# Nanobody design against a DUF6385 domain-containing protein from Fonticella tunisiensis

Target sequence: MMAFVTFKEKTFNIDTTDDSYTTPAINTSKMKDGTFFVTNLSLLTDLNVKIQASADGITWVDDYSDLAPKAVAGPPVVYNPIAIAPLYFAKYYRLSLESDPPTEVKAAVKFVYQVF

Starting nanobody (both chains are numbered sequentially, not by an antibody scheme): QVQLVESGGGSVQAGGSLRLSCAASGYTPGILATAWFRQAPGKGDERVAVIASKSGKTNYADSVKGRFTISQDNAKNTVYLQMNSLKPEDTALYYCASESRIGPSEYEVNWGQGTQVTVSS

Predicted structure:
């Protein structure tokens, strides 16, 4: 059998002056499985993280959500990344991030996925 | 460029109250959030409360919800922690921290030196 699973990734480095941020839509029509790895870069505030799914890239529904905890200060700073994966099959996904309490979103996001 | 000085610590009996102050000086318009942390002997740091400077919205550790209140007085550049119904478990060094934007992609966190709170049974 000559078929292989390949891993691909998309990276979003987020540093905004807004208390919320939504990634561009990711076309997942040919994806098998994928996981968002989210690192909150704030030392004082947490991030509420929500996967949103869409059939058409226009109308969005909420999927799985979680909390990305703040980093821990020190030499060195210790980050607490989370992994979050969608519950629903969809043609498009995006990630919605909100700082809690609302300040400014600072995060590194990597979406790692399998393609046939 | 933000300096933080805590005050208001001391000793109280269980059930008592204290109010801590965190006075900020320097470049205070860049402050995004201020938090109170505590460190008890043999334990890691715990963030007990955080307030977002612009919105005034807050969050609390579960261990202090309903008993502690974080607030701010923008005219005095001061953040307070009102601690009610104190328990011996609340005994710790309390210190504040601020997170500031100091440039387009440049942030800093500044720490106070701390004020001791001791709660006797």
């Amino acid at each position: 059998m000559m078929a292989f699973v390949t891993f691909k990734e998309k990276t979003f480095n987020i540093d905004t002056t807004d208390d919320s941020y939504t990634t561009p839509a990711i076309n997942t029509s040919k994806m098998k499985d994928g996981t968002f790895f989210v690192t909150n870069l704030s030392l004082l505030t947490d991030l509420n993280v929500k996967i949103q799914a869409s059939a058409d890239g226009i109308t969005w529904v909420d999927d799985y959500s979680d909390l990305a905890p703040k980093a821990v200060a020190g030499p060195p700073v210790v980050y607490n990344p989370i992994a979050i994966a969608p519950l629903y099959f969809a043609k498009y996904y995006r990630l919605s991030l909100e700082s809690d309490p609302p300040t400014e979103v600072k995060a590194a996001v990597k979406f790692v996925y399998q393609v046939f | 460029q933000v300096q933080l000085v805590e005050s208001g610590g001391g000793s109280v009996q269980a059930g008592g109250s204290l109010r801590l102050s965190c006075a900020a000086s320097g470049y205070t318009p860049g402050i995004l959030a201020t938090a109170w942390f505590r460190q008890a002997p043999g334990k890691g740091d715990e963030r007990v409360a955080v307030i977002a400077s612009k919105s005034g919205k807050t969050n609390y550790a579960d261990s202090v919800k309903g008993r502690f209140t974080i607030s701010q007085d923008n005219a005095k550049n001061t953040v307070y922690l009102q601690m009610n119904s104190l328990k011996p478990e609340d005994t710790a060094l309390y210190y504040c921290a601020s997170e500031s934007r100091i440039g387009p992609s440049e942030y800093e966190v500044n720490w106070g030196q701390g004020t001791q709170v001791t709660v006797s049974s």

All structures and effects on binding here are computed, not measured, and the predictions may be mistaken.

## Round 1: A33F+V109I

A33F+V109I is expected to be a much weaker binder than the starting design, which remains the current lead. In CDR1, A33 only grazes target L44, T45 and T103, while V109 in CDR3 rests against target L43. The variant has no reliable placement on the target. Both changes add bulk and could crowd the interface, but their effects cannot be separated.

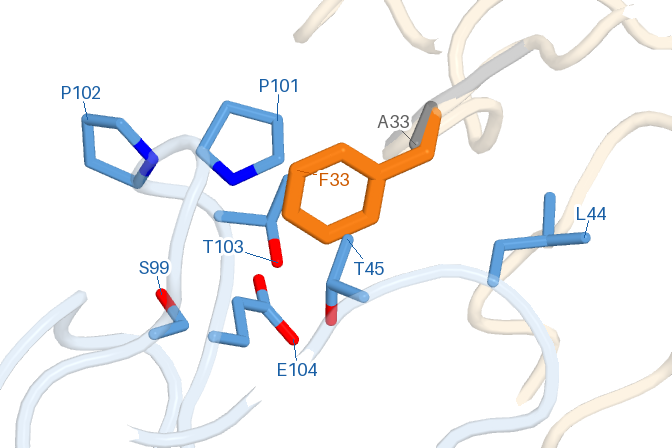
A33F overlaid on the earlier pose near target L44, T45 and T103, with the old side chain gray, the new one orange and target residues blue. These views use one predicted model apiece and draw its polar contacts as dashes; a bond that most other predictions lack is treated as absent in the text.

## Round 2: A52I

With A52I, computed binding goes down sharply. The methyl group of A52, in CDR2, lies against the ring of target P101, and with isoleucine the model finds no convincing complex. Isoleucine is also nonpolar, so the likely problem is a larger, branched side chain holding CDR2 away from the proline.

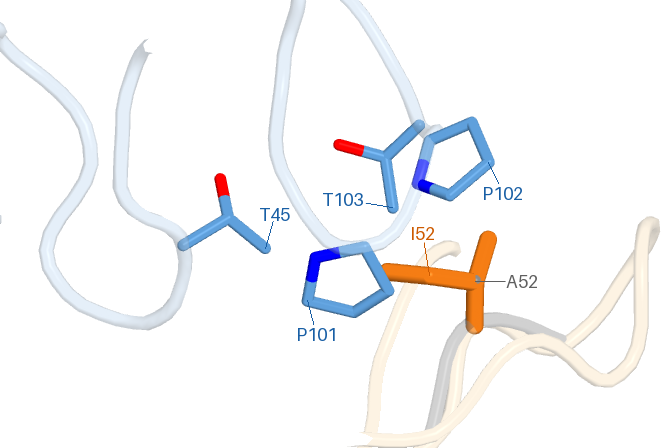
A52I overlaid on the earlier pose beside target P101, P102 and T103.

## Round 3: L32A+N59D

L32A+N59D ranks far worse. L32 in CDR1 leans on target T103 and E104, and N59 in CDR2 hydrogen-bonds to target D100. The variant's binding position is uncertain. Alanine gives up most of the leucine's surface, and aspartate would put a negative charge beside D100, so either change could be responsible.

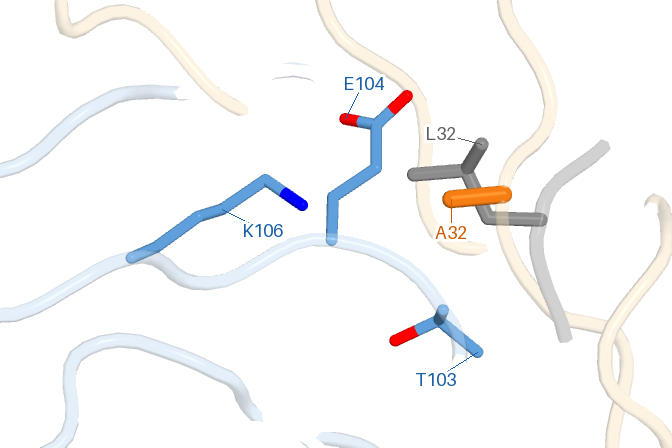
L32A with target T103, E104 and K106.

## Round 4: A52V

The modelled interface deteriorates badly with A52V. Alanine's contact with target P101 again gives way to a poorly defined complex. Valine is smaller than isoleucine but also branches next to the backbone, which suggests that even two extra carbons are too much here.

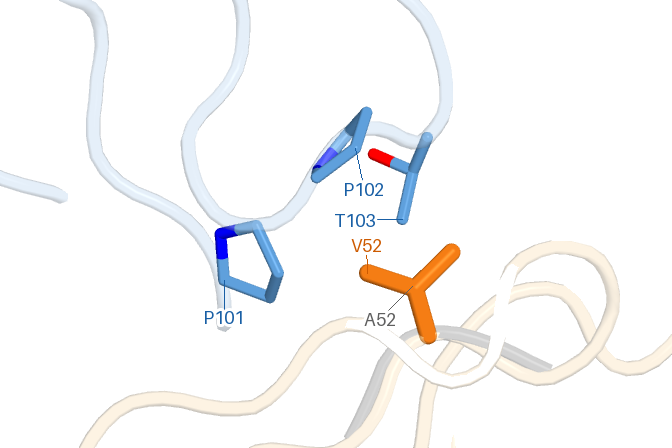
A52V overlaid on the earlier pose beside target P101, P102 and T103.

## Round 5: E99S

E99S is far less likely to bind, by the model. The binder's E99, in CDR3, hydrogen-bonds to target S42, lies along S42 and L44, and forms a salt bridge with target K106. With serine, no dependable arrangement emerges. Serine can hydrogen-bond, but it lacks the reach and negative charge that probably make glutamate fit this spot.

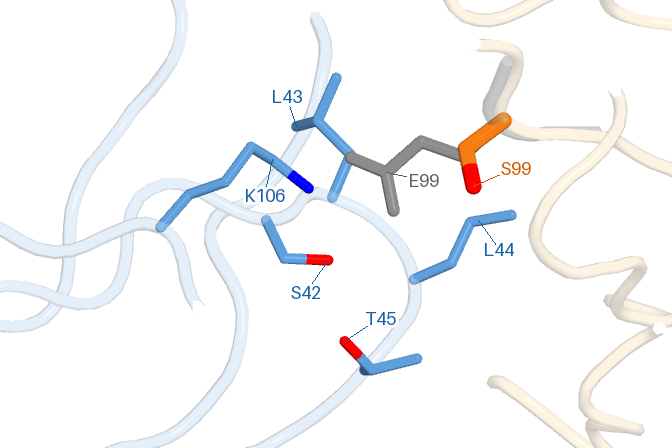
The binder's E99S overlaid on the earlier pose near target S42, L44 and K106.

## Round 6: A97S+R101H

Computed binding falls steeply for A97S+R101H, both in CDR3. A97 only brushes target L44, whereas R101 forms salt bridges with target D15 and E104 and hydrogen-bonds to the backbone of T16. The model cannot settle the variant on the target. Histidine is shorter and mostly neutral, and serine adds polarity near a leucine, but this pair does not show which matters.

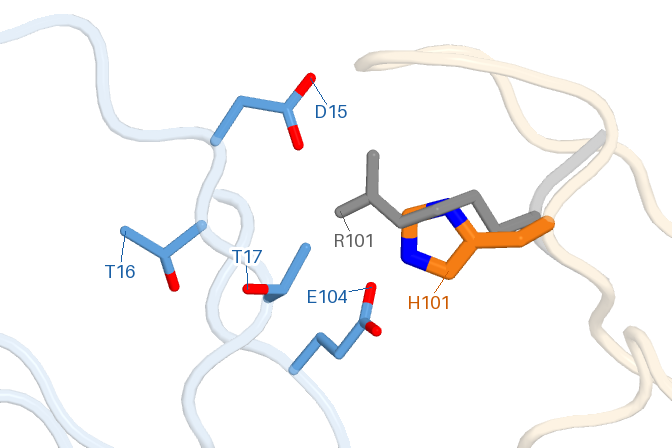
R101H overlaid on the earlier pose near target D15, T16 and E104.

## Round 7: R101G

R101G is expected to be a far weaker binder. Glycine leaves no side chain to reach target D15, T16 or E104, and the complex becomes ill defined. This acidic patch appears to need a polar partner, and glycine may also make CDR3 more flexible.

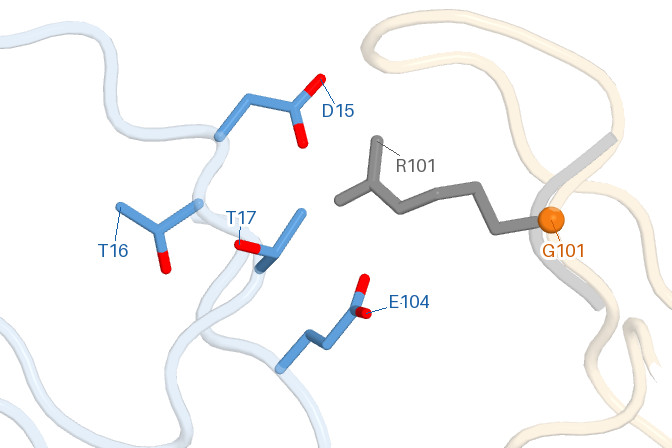
R101G overlaid on the earlier pose near target D15, T16 and E104.

## Round 8: L32Y

L32Y ranks much worse, leaving the starting design as the current lead. Leucine fits against target T103 and E104, but with tyrosine no trustworthy placement is found. The long, rigid aromatic side chain is probably too large for the space beside this target loop.

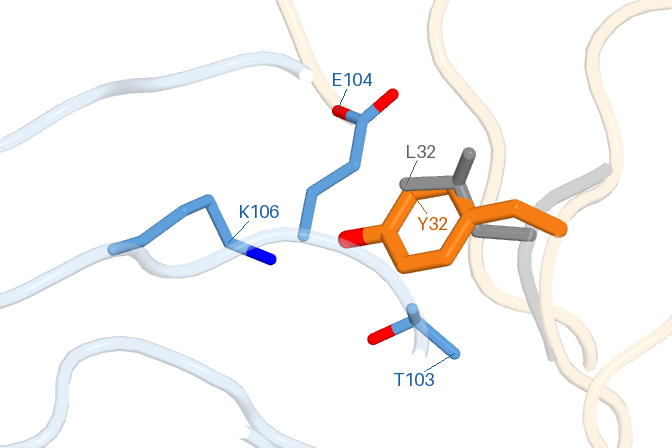
L32Y overlaid on the earlier pose near target T103, E104 and K106.

## Round 9: A52D+S98K

With A52D+S98K, the modelled interface deteriorates severely. Aspartate brings charge and bulk to the position facing target P101, and lysine replaces a small CDR3 residue that skims target L44. The variant takes up no clear position. A52D fits the earlier pattern of poorly tolerated larger residues, though S98K may contribute too.

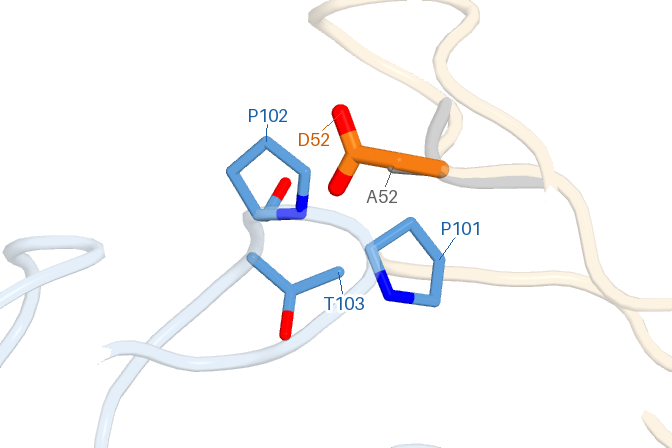
A52D overlaid on the earlier pose beside target P101, P102 and T103.

## Round 10: L32V

L32V is expected to be a stronger binder and becomes the current lead. Valine keeps leucine's contact with target E104 but gives up T103. Elsewhere, framework residue F37 loses its contact with target L44, and CDR3 residues S105 and Y107 lose their hydrogen bonds to target D15.

These losses do not explain the gain. Taken with the tyrosine result, it may mean that a compact nonpolar side chain sits more comfortably here.

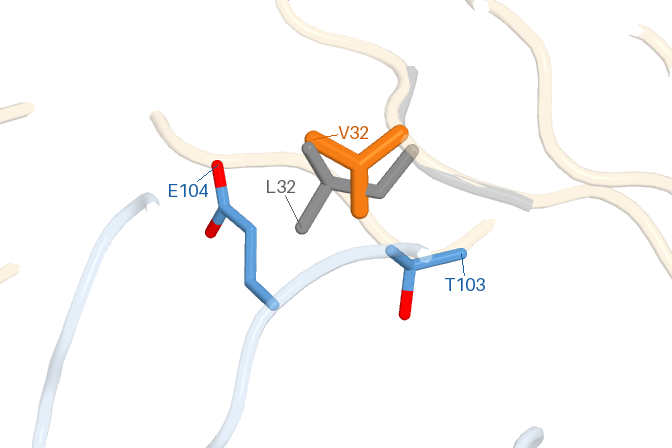
L32V beside target T103 and E104.

## Round 11: T34L+T58I

T34L+T58I is much less likely to bind than the current lead, by the model. T34 in CDR1 and T58 in CDR2 make only glancing contact with target L44 and P101, respectively, yet the variant cannot be placed with confidence. Such slight contacts explain little. Replacing the threonines might instead disturb the nanobody's own structure.

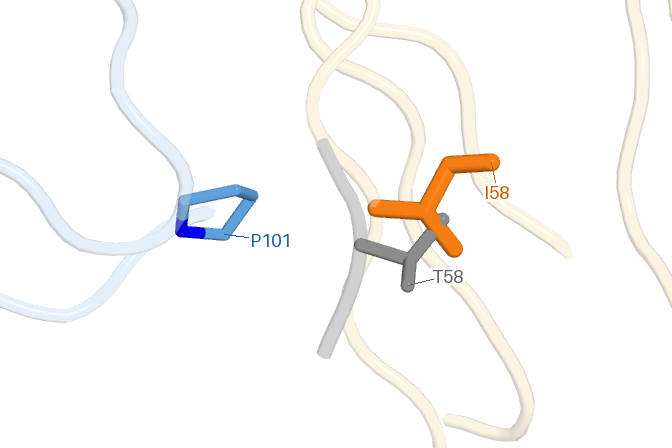
T58I near target P101.

## Round 12: S105K+Y107T

Computed binding goes up with S105K+Y107T, and both changes are carried forward. Y107 lies against target K106, whereas the smaller T107 hydrogen-bonds to it. K105, like the serine before it, only grazes target D15.

The new hydrogen bond may help, and so may a positive charge near D15, although no salt bridge appears. Neither change can take the credit alone.

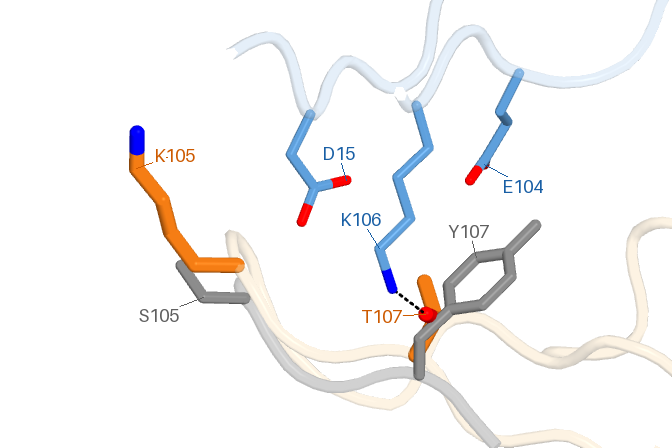
Y107T+S105K with target D15, E104 and K106.

## Round 13: A52D+S98W

A52D+S98W ranks far below the current lead. The small A52 and S98 side chains meet target P101 and, faintly, L44, while the variant has no well-defined complex. Aspartate probably suits the nonpolar proline ring poorly, and tryptophan may crowd its surroundings. Their shares of the loss are unknown.

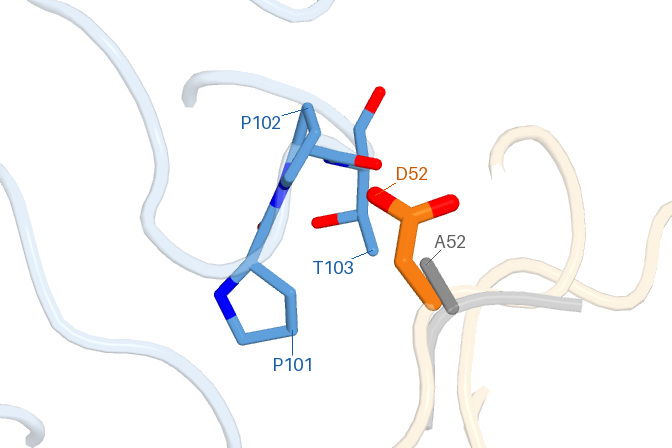
A52D overlaid on the earlier pose beside target P101, P102 and T103.

## Round 14: K57N+K105S

K57N+K105S is expected to be a much weaker binder. In CDR2, N57 still rests against target P102 as lysine does, and the restored S105 still just brushes target D15. The contacts therefore do not account for the drop. One possibility is that losing two positive charges reduces attraction to a site containing target D15, D100 and E104.

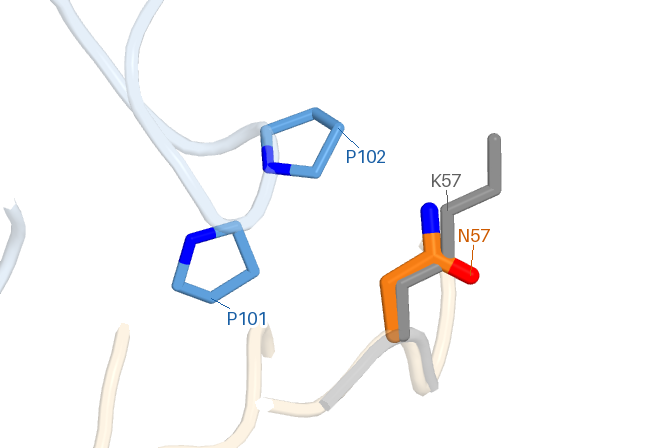
K57N beside target P101 and P102.

## Round 15: S55G+T58W

The modelled interface improves with S55G+T58W, making this variant the current lead. Both positions are in CDR2. S55 has a faint contact with target P102 and G55 has no consistent one, while W58 stays as marginal to target P101 as threonine. No new contact explains the gain, which might come from a change in the loop's shape or support.

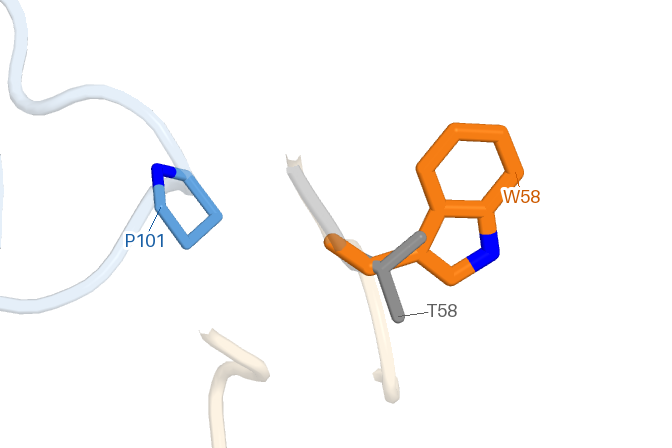
T58W near target P101.

## Round 16: A35F+S98W

With A35F+S98W, computed binding drops a long way. A35 in CDR1 sits directly against target L44, and S98 skims the same residue. The model gives the variant no credible placement. Two aromatic side chains may fill the space that L44 needs, though either alone might be enough.

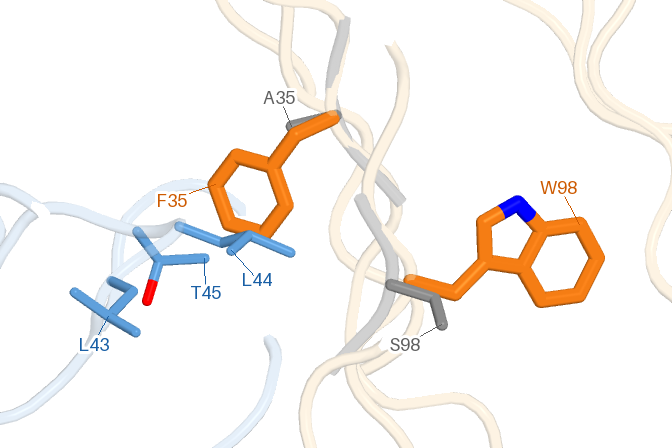
A35F+S98W overlaid on the earlier pose around target L43, L44 and T45.

## Round 17: R101Y

R101Y ranks far worse than the current lead. Tyrosine lies against target T17 and makes none of arginine's bonds to target D15, T16 and E104. The binder's F37 regains target L44, but A52 loses target P101, V109 loses L44, and E99 no longer hydrogen-bonds to target S42. Without a polar link to the acidic patch, the nanobody appears to shift.

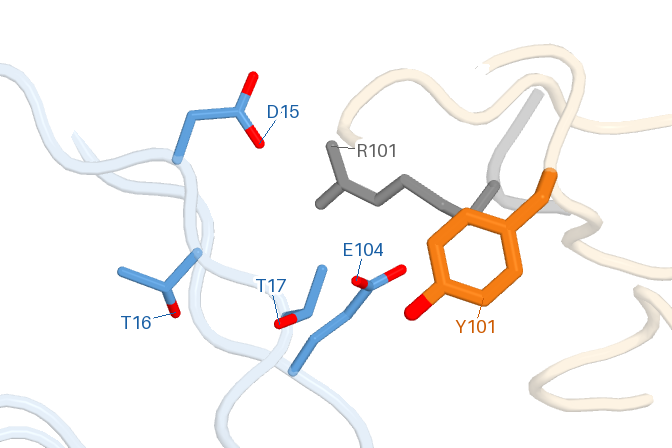
R101Y with target D15, T16, T17 and E104.

## Round 18: R101H

R101H is about as likely to bind as the current lead, by the model, and is not carried forward. Histidine replaces arginine's salt bridges and backbone bond with a hydrogen bond to target E104. F37 regains target L44, and K105 gains a hydrogen bond to target K106 involving the backbone. Meanwhile A35 loses L44, and the hydrogen bonds from E99 to target S42 and from T107 to target K106 disappear.

Keeping a polar link to E104 may be what separates histidine from glycine and tyrosine. The loss in round 6 could then reflect A97S or the earlier sequence background.

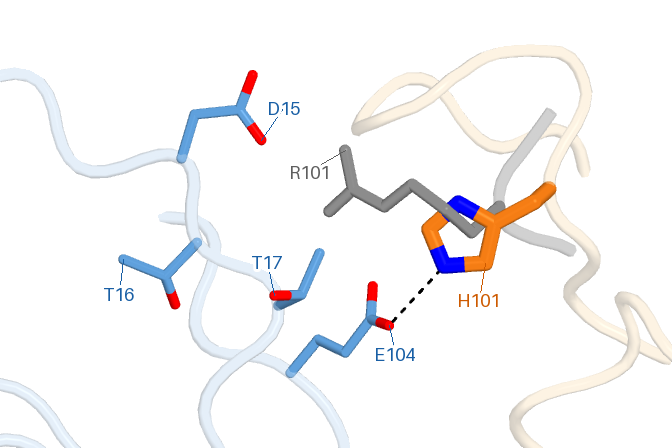
R101H with target D15, T16, T17 and E104.

## Final design

The best design overall comes from round 15 and carries L32V+S55G+T58W+S105K+Y107T. It ranks far better than the starting nanobody, and its interface is predicted with confidence.

Final sequence: QVQLVESGGGSVQAGGSLRLSCAASGYTPGIVATAWFRQAPGKGDERVAVIASKGGKWNYADSVKGRFTISQDNAKNTVYLQMNSLKPEDTALYYCASESRIGPKETEVNWGQGTQVTVSS

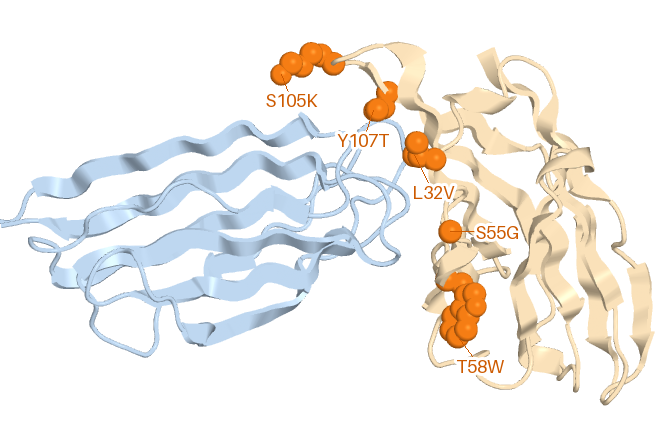
The whole final complex, with the target pale blue, the binder pale orange and side chains that differ from the start as orange spheres.

## What this target wants from a binder

The predictions favor complementary polar side chains in CDR3. Binder E99 reaches target S42 and K106, while R101 engages target D15, T16 and E104. Histidine can stand in at 101 in the final background. K105 and T107 are favored as a pair, with the threonine hydrogen-bonding to K106.

Where the fit appears tight, the predictions favor small nonpolar residues: A52 against target P101, V32 against E104, and probably A35 against L44. G55 and W58 help together, for reasons the contacts leave open.

The rest of the modelled interface is worth preserving, although none of these residues is changed on its own. Binder V50 and K57 cover target P101 and P102, N59 hydrogen-bonds to target D100, and V109 meets target L43 and L44. In the framework, R47 bonds to target D46 and the L44 backbone, F37 and R47 flank target K70, and W111 rests against target A73.

The clearest things to avoid, by the model, are larger residues at binder position 52, tyrosine at 32, serine at 99, and glycine or tyrosine at 101. Added bulk around target L44 and the joint loss of binder K57 and K105 also look unfavorable, though that evidence comes only from paired changes.